Biochemist: Our starting design is an 82-residue minibinder against a CesT family type III secretion system chaperone from an uncultured Shewanella species.

The target sequence is: MQEHFKSLIHFYFDNKNLTINNNIVTLAINDELEINIIYIEETFSIHISAYISTINDNERLSIYERLLIGNYLCSDSADGTLGICPDKKHIVYSYKINASINDFEFKDCINSVIEKSLKFKNSFSISH

The starting binder is: SKEKEEIEKLIKELKDLINQIDEIKKKGKFSEELKNSLRDIAEQLQINTLLLEYANPPGMKEVAKYIIKKAKELLKIAKALQ

Structure prediction before any mutation:
């Protein structure tokens, strides 16, 4: 239910000046990272996506291999998924959870996505 | 601007597809596999419509075109089996 989603968001952000636009919240982390948190009532699910980095054409095969290996047995992706945007230009980390999640578990999930996303961002921005 | 107009057209098309899929889900007697596919595409349409409309992260025009194409292909299959 949308009210539960709002409750989870307010718990995480401590009721600070937050605008929820029709089941989506956008977080900007340290001017480095943008995370979108989306509630879908029909499936009672919360979807989290983070844009990690752009893909240079001359590194494309190497990046694809790293993404595939990173998803092997969840070695780097953990409970989320590493992939590319359909524009073939951006690396995205995504995570899906059931909206029945409790407040503390939700907070832990969001914090984990942030930590993983920053780690990935450093990894892909440095490597060739 | 041309960019803003293009995005608005894509949002409208996405919302129209959400409605069409909702309608066909109510009417059809489909296999469990097709029912699951319709639910999954409806979820993807909703996610990407919210992203395009409220966040517009990088590459969303291409994402919208991609998901519109997938949704239309699935609708064609569902209508044929209705």
């Amino acid at each position: 239910m949308q009210e539960h989603f709002k409750s989870l968001i307010h718990f995480y952000f401590d009721n600070k000046n937050l605008t929820i636009n029709n089941n989506i919240v956008t977080l900007a982390i340290n001017d480095e990272l943008e995370i979108n948190i989306i509630y879908i009532e029909e499936t009672f699910s919360i979807h989290i996506s983070a844009y990690i980095s752009t893909i240079n054409d001359n590194e494309r095969l190497s990046i694809y291999e790293r993404l595939l290996i990173g998803n092997y047995l969840c070695s780097d992706s953990a409970d989320g998924t590493l992939g590319i945007c359909p524009d073939k230009k951006h690396i995205v980390y995504s995570y899906k959870i059931n909206a029945s999640i409790n407040d503390f578990e939700f907070k832990d999930c969001i914090n984990s996505v942030i930590e993983k996303s920053l780690k990935f961002k450093n990894s892909f921005s440095i490597s060739h | 601007s041309k960019e803003k107009e293009e995005i608005e057209k894509l949002i409208k098309e996405l919302k129209d597809l959400i409605n069409q899929i909702d309608e066909i889900k109510k009417k059809g007697k489909f296999s469990e596999e097709l029912k699951n596919s319709l639910r999954d595409i409806a979820e993807q349409l909703q996610i990407n419509t919210l992203l395009l409309e409220y966040a517009n992260p990088p590459g969303m025009k291409e994402v919208a075109k991609y998901i519109i194409k997938k949704a239309k292909e699935l609708l064609k299959i569902a209508k044929a089996l209705q």

How does it sit?

Structural biologist: The binder's second helix lays Ile47, Leu50, Leu51 and Tyr54 across a target patch built around the strand residues Ile24, Ile38 and Ile40. The following loop meets target Tyr51 and His90, the third helix rests on target Pro86 and Asp87, and Lys25 in the first helix forms a salt bridge with target Glu42. Every structure and effect on binding here is computed, not measured.

Biochemist: The first trial combines E43Y and L51M. True or false: this variant and the starting design bind about equally?

Structural biologist: False; it is predicted to bind far worse. In the starting binder, Glu43 hydrogen-bonds to target Thr43, Ser45 and His47 and pairs with target Lys96, while Leu51 lies against target Asn36 and Ile38. The variant cannot be placed reliably, so its contacts offer no explanation. The starting design remains the current lead.

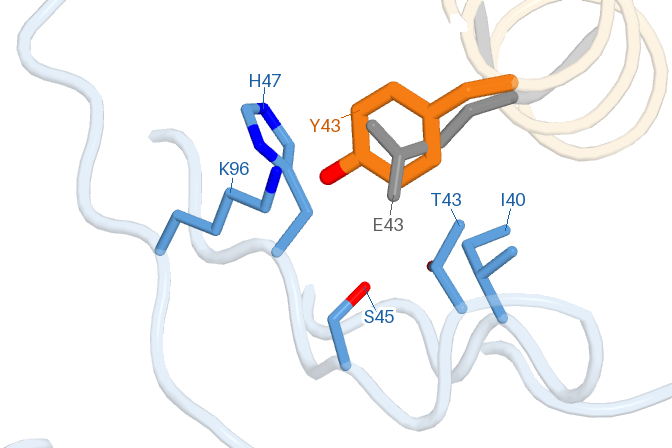
E43Y near target Ile40, Thr43, Ser45, His47 and Lys96, with the old side chain gray, the new one orange and target residues blue. Here and below, any dashes link polar atoms that lie close in one sampled model; a bond that most other predictions lack is treated as absent in the text.

Biochemist: What does G59N do to affinity?

Structural biologist: It lowers predicted affinity. The binder's loop residue Gly59 only grazes target Cys85, Asp87 and His90. Asparagine presses against the latter two and hydrogen-bonds to Asp87, but binder Tyr54 loses target Asn21. Making room for a side chain may shift the binder, so glycine stays.

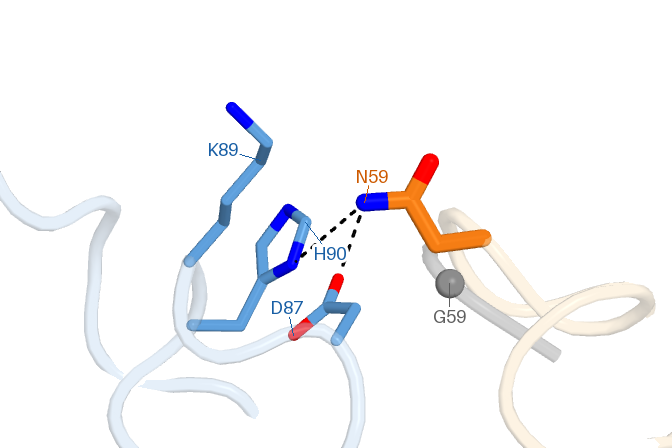
G59N beside target Asp87, Lys89 and His90.

Biochemist: Is L51M alone likely to strengthen binding?

Structural biologist: No, it is expected to weaken it. Methionine keeps leucine's contacts with target Asn36 and Ile38, though binder Lys25 loses its salt bridge to target Glu42. Leucine's compact, branched shape may fit better. The loss is smaller than in the first trial, suggesting that E43Y added harm there.

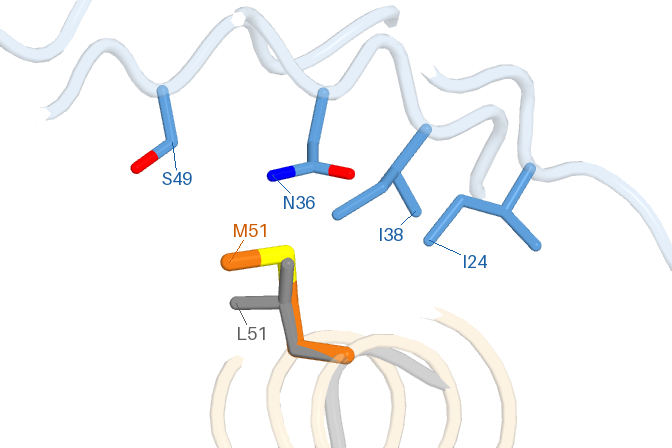
L51M among target Ile24, Asn36, Ile38 and Ser49.

Biochemist: Describe the change in predicted affinity from Q46F, L50F and A55L together.

Structural biologist: It falls sharply. On the binder's second helix, Gln46 contacts target Ile40 and hydrogen-bonds to target Glu42, Leu50 meets target Asn22 and Ile24, and Ala55 skims the strands. With all three enlarged, no dependable binding arrangement emerges. Crowding is plausible, but no single replacement can be blamed.

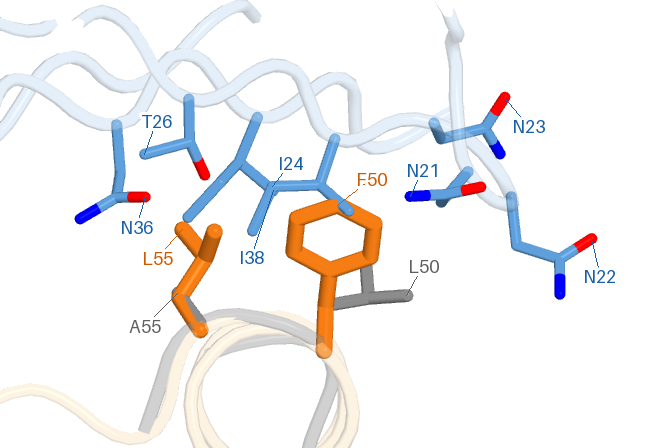
L50F and A55L laid onto the earlier design's pose, near target Asn22, Ile24, Thr26, Asn36 and Ile38.

Biochemist: Your verdict on E62Y?

Structural biologist: Detrimental, by the prediction. Binder Glu62, in the third helix, leans on target Asp87, and tyrosine does the same. Removing a negative charge beside aspartate might sound helpful, and the contacts do not explain the decline.

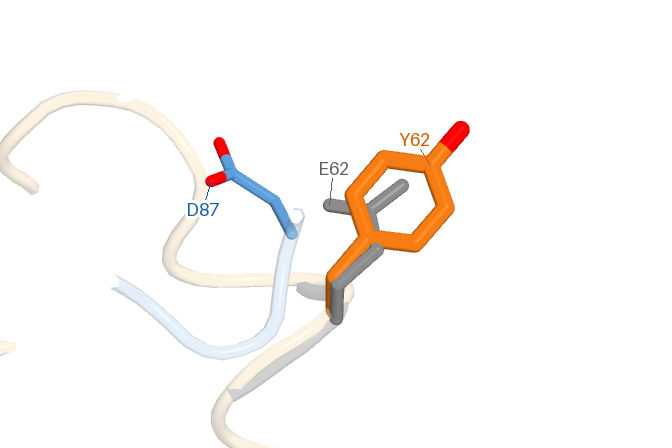
E62Y next to target Asp87.

Biochemist: How would you describe the impact of L50Q with Y66D?

Structural biologist: Strongly negative in the model, with no trustworthy placement for the variant. Binder Leu50 normally covers target Asn22 and Ile24, and binder Tyr66 lies on target Pro86. Both replacements put more polar groups where there was nonpolar packing, a possible cause, although their effects cannot be separated.

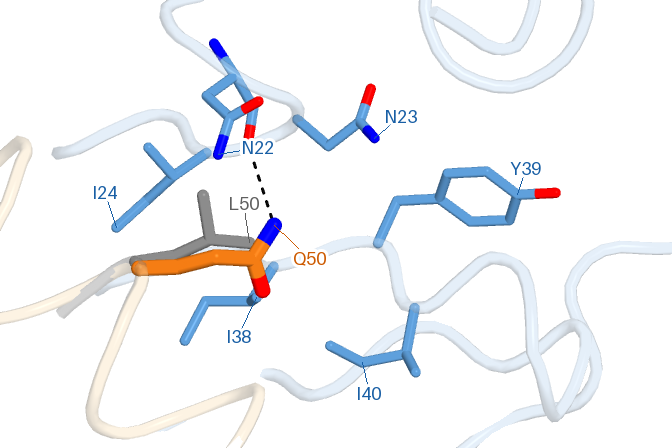
L50Q near target Asn22, Ile24, Ile38 and Ile40.

Biochemist: True or false: the E62K variant and the current lead bind about equally?

Structural biologist: True, as computed. Lysine keeps the contact with target Asp87 but comes near the like charge of target Lys89, and binder Tyr54 loses target Asn21. With both charges nearby, attraction and repulsion may offset each other. The starting design is still the current lead.

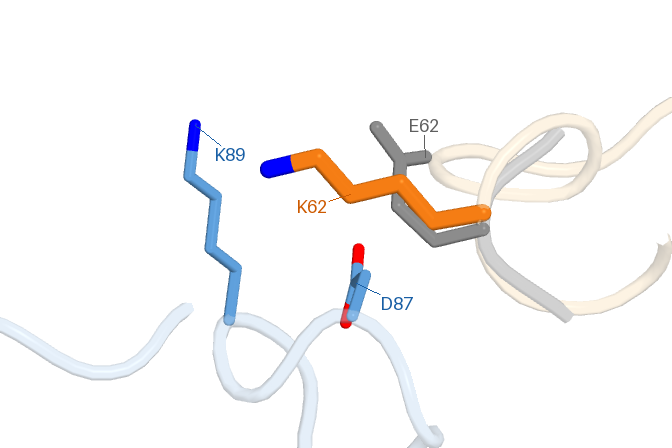
E62K with target Asp87 and Lys89.

Biochemist: What does V63A do to affinity?

Structural biologist: It raises predicted affinity. Valine and alanine at this third-helix position both touch target Pro86, so the contacts alone do not explain the gain. Perhaps the smaller side chain lets the helix settle more comfortably against the rigid proline ring. V63A is carried forward.

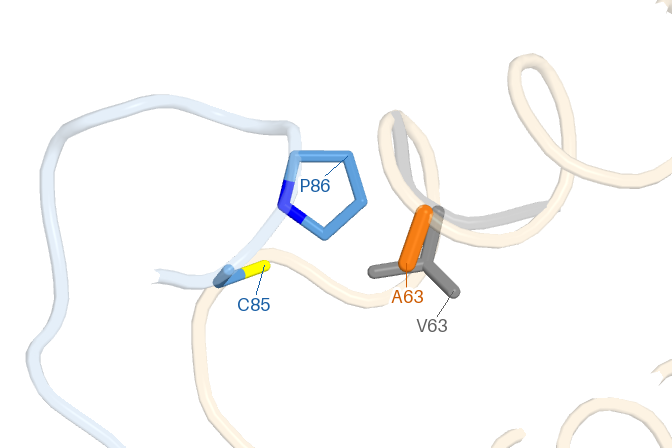
V63A beside target Cys85 and Pro86.

Biochemist: Are L51F, G59A and Y66N together likely to strengthen binding?

Structural biologist: No, they are predicted to weaken it greatly. In the binder, Phe51 adds target Ile24 to leucine's contacts, and Ala59 rests on target Asp87, which glycine only brushed. However, Asn66 gives up tyrosine's hold on target Pro86, and Leu50 loses target Ile24. The new packing may come at the expense of the old, and none of the three is kept.

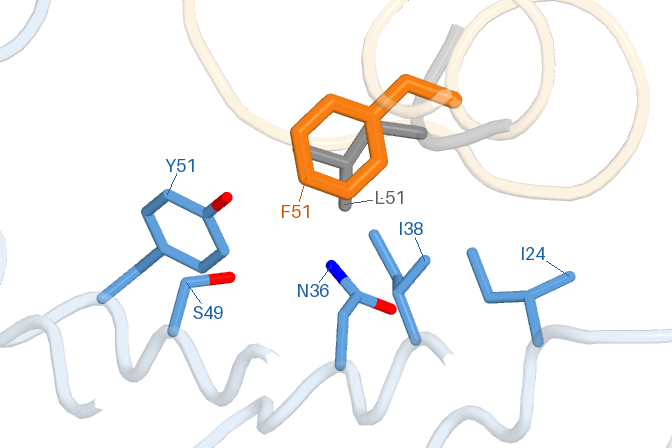
L51F among target Ile24, Asn36, Ile38, Ser49 and Tyr51.

Biochemist: How does predicted affinity change with E43V and M60Q?

Structural biologist: It rises. Binder Val43 keeps only the contact with target Ile40, giving up glutamate's hydrogen bonds and salt bridge. Binder Gln60 lightly touches target Tyr51, where methionine had no lasting contact, and binder Leu50 picks up target Asn22. A small hydrophobic side chain may suit Ile40 while avoiding the cost of stripping water from a charge, though neither replacement is tested alone. Both join V63A in the current lead.

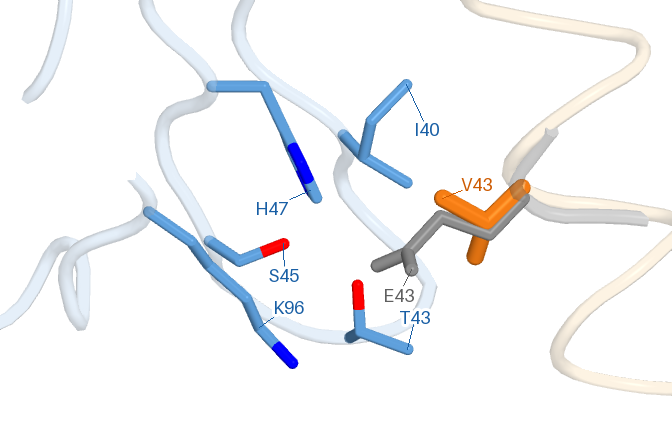
E43V near target Ile40, Thr43, Ser45, His47 and Lys96.

Biochemist: Verdict on Y54R with P58I?

Structural biologist: Detrimental to modelled binding. Binder Arg54 keeps target Ile24 but trades tyrosine's contacts with target Asn21 and Asn22 for a salt bridge to Glu34 and a hydrogen bond to Asn36. In the binder's loop, Ile58 keeps target His90 and adds packing and a backbone hydrogen bond with target Tyr51, which binder Pro57 loses. Even with further hydrogen bonds elsewhere, the gains may not repay losing an aromatic ring and proline's rigidity.

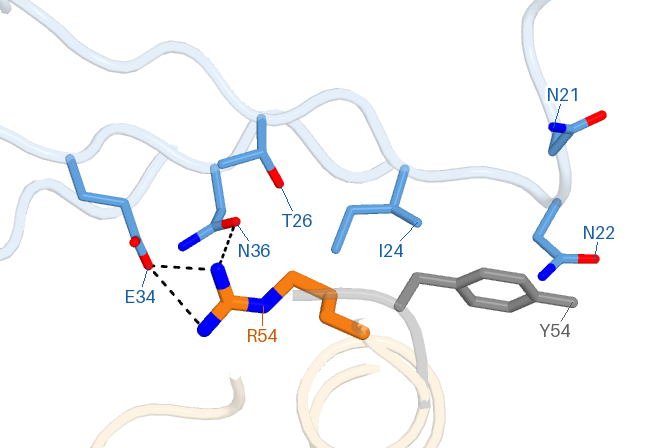
Y54R with target Asn21, Asn22, Ile24, Glu34 and Asn36.

Biochemist: What is the impact of I47N, Y54W and Q60D?

Structural biologist: Very negative, the prediction says, and the binder's position becomes uncertain. In the current lead, Ile47 nestles against target Ile38, Ile40 and His47, Tyr54 covers target Asn21, Asn22 and Ile24, and Gln60 just reaches target Tyr51. A polar asparagine in the hydrophobic center is a reasonable suspect, but the larger ring or new charge could also matter.

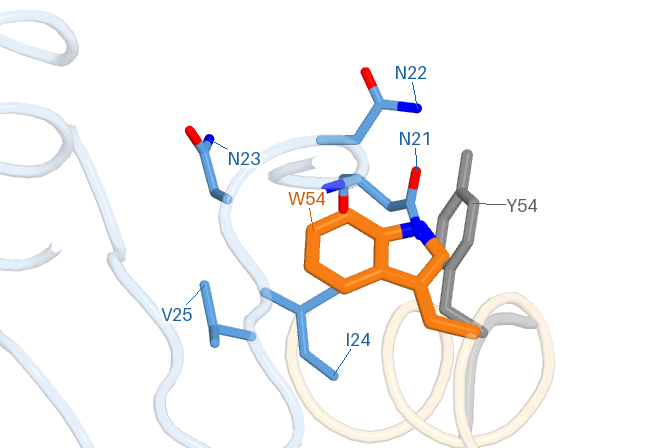
Y54W laid onto the earlier design's pose, near target Asn21, Asn22 and Ile24.

Biochemist: True or false: a variant with L51K, Y54I and E62K binds about as well as the current lead?

Structural biologist: False; its computed binding is far worse, without a credible docked arrangement. E62K, beside target Asp87, was neutral alone in an earlier background. Suspicion therefore falls on the charge replacing binder Leu51 over target Ile38, or the loss of binder Tyr54's ring over target Ile24.

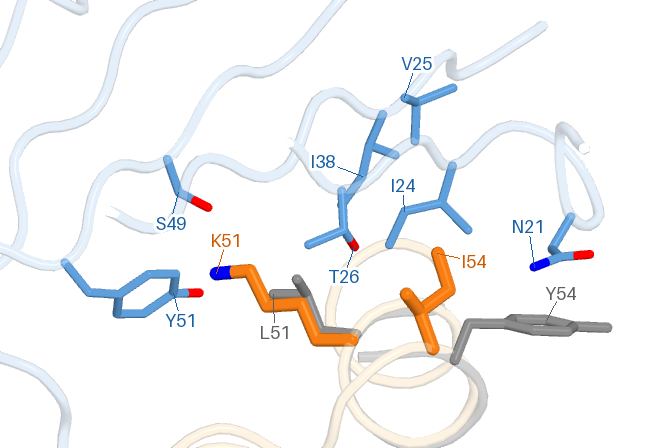
Y54I and L51K laid onto the earlier design's pose, near target Asn21, Ile24, Ile38 and Tyr51.

Biochemist: What do V43T, I47Y and L51T do to affinity?

Structural biologist: They lower it substantially in the model. Binder Thr43 still meets target Ile40. Binder Tyr47 keeps target Ile38 and His47 and hydrogen-bonds to Ser49, but loses Ile40, while binder Thr51 hardly reaches leucine's former partners. Together they seem to thin the hydrophobic cover over the strands, and added hydrogen bonding does not rescue it.

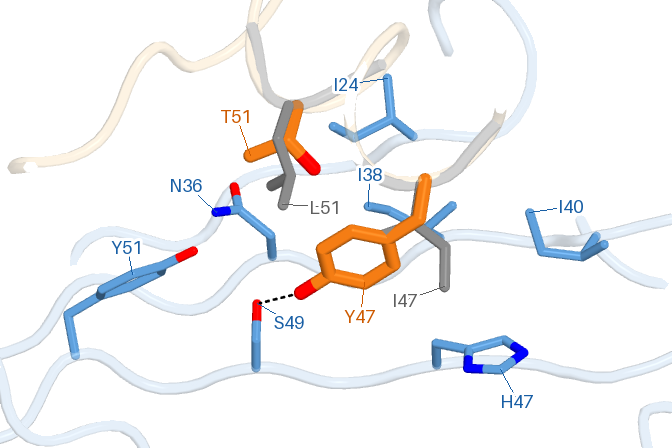
I47Y and L51T over target Ile24, Asn36, Ile38, Ile40, His47 and Ser49.

Biochemist: Describe the change from K25R, L34V and A42K.

Structural biologist: Predicted affinity rises. Binder Arg25 preserves the salt bridge to target Glu42, and binder Lys42 forms another to that glutamate, which alanine scarcely touched. Binder residue 34 has no stable target contact either way, and binder Leu50 gains target Ile38. Better charge pairing is an appealing explanation, though the trial does not isolate it. All three enter the current lead.

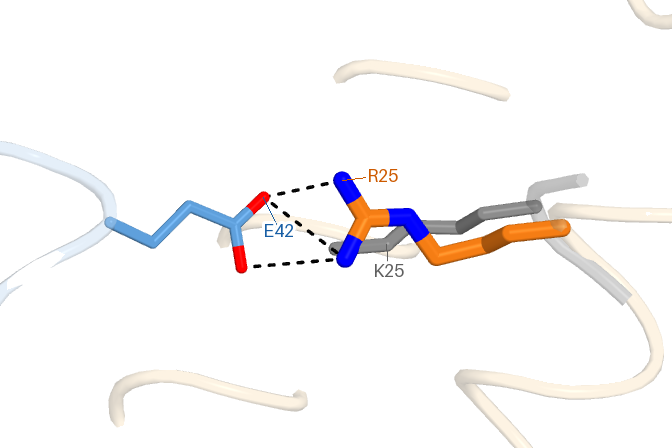
K25R beside target Glu42.

Biochemist: Verdict on L50V?

Structural biologist: Severely detrimental to predicted binding. Valine retains target Ile24 and Ile38 but no longer reaches Asn22. Elsewhere in the binder, Ile47 loses target Ile38 and Asp22 approaches the like-charged target Glu42, although Arg39 and Leu51 gain contacts. Leucine's extra reach may keep the helix seated, and valine is also a poorer helix former.

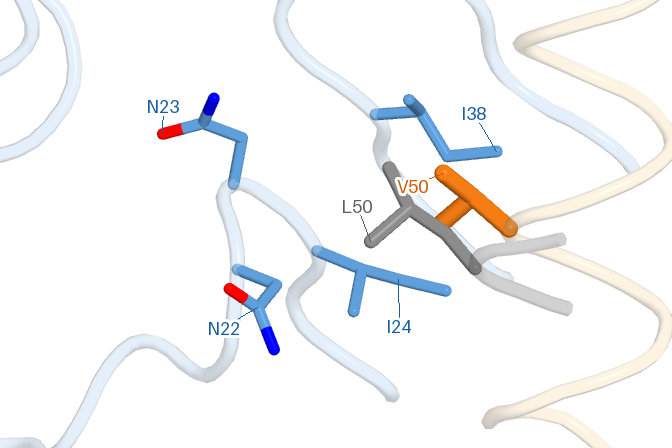
L50V near target Asn22, Asn23, Ile24 and Ile38.

Biochemist: How would you describe the impact of G59E?

Structural biologist: Strongly negative, as modelled. Glutamate presses on target Cys85 and His90, which glycine only skimmed, while binder Pro58 loses His90 and binder Leu50 loses target Ile38. As with asparagine, a side chain here seems to win local contacts by disturbing others.

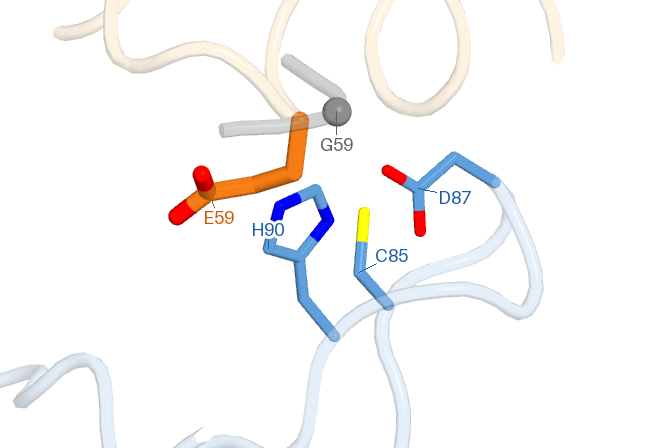
G59E beside target Cys85, Asp87 and His90.

Biochemist: True or false: the variant with S37A and L45A binds about as well as the current lead?

Structural biologist: True; predicted affinity holds steady. Neither of these second-helix positions engages the target consistently, before or after, which probably explains it. The current lead is unchanged.

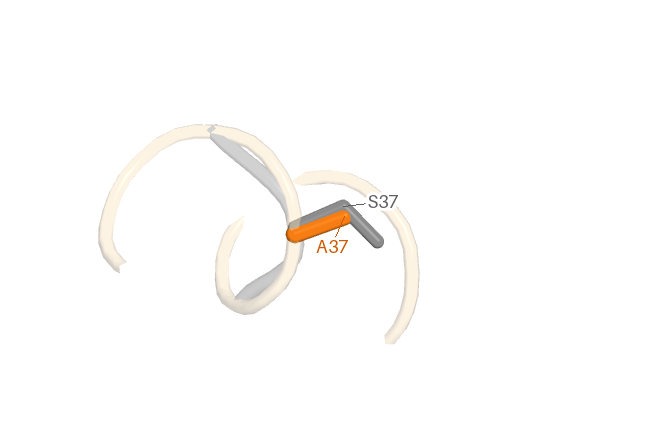
S37A, with no target residue close enough to be drawn.

Biochemist: Which design comes out best overall?

Structural biologist: The one carrying K25R, L34V, A42K, E43V, M60Q and V63A. It is predicted to bind far better than the start, and its interface is modelled with confidence.

Its sequence is: SKEKEEIEKLIKELKDLINQIDEIRKKGKFSEEVKNSLRDIKVQLQINTLLLEYANPPGQKEAAKYIIKKAKELLKIAKALQ

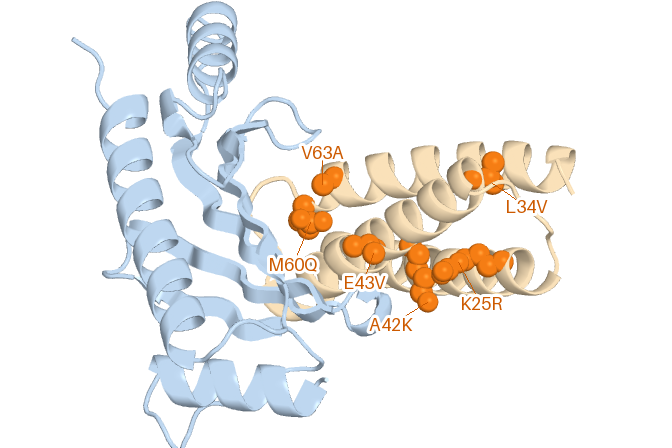
The whole final complex, with the target pale blue, the binder pale orange and side chains that differ from the start as orange spheres.

Biochemist: So what does this target want from a binder?

Structural biologist: The predictions favor a helix that covers target Ile24, Ile38 and Ile40 with branched hydrophobic side chains, here Val43, Ile47, Leu50 and Leu51, followed by Tyr54 against target Asn21 and Asn22. They favor positive charges, binder Arg25 and Lys42, around target Glu42. Further along the binder, they favor Pro58 on target His90, glycine at 59, and a small Ala63 with an aromatic Tyr66 on target Pro86. Binder position 62 accepts glutamate or lysine better than tyrosine.

The preferences at binder positions 50, 51, 59, 62 and 63 rest on single replacements; the others come from combinations and are less certain. The predictions argue against shortening Leu50, swapping Leu51 even for methionine, adding a side chain at 59, or making the central face polar or much bulkier. New hydrogen bonds are not expected to pay for disrupted packing.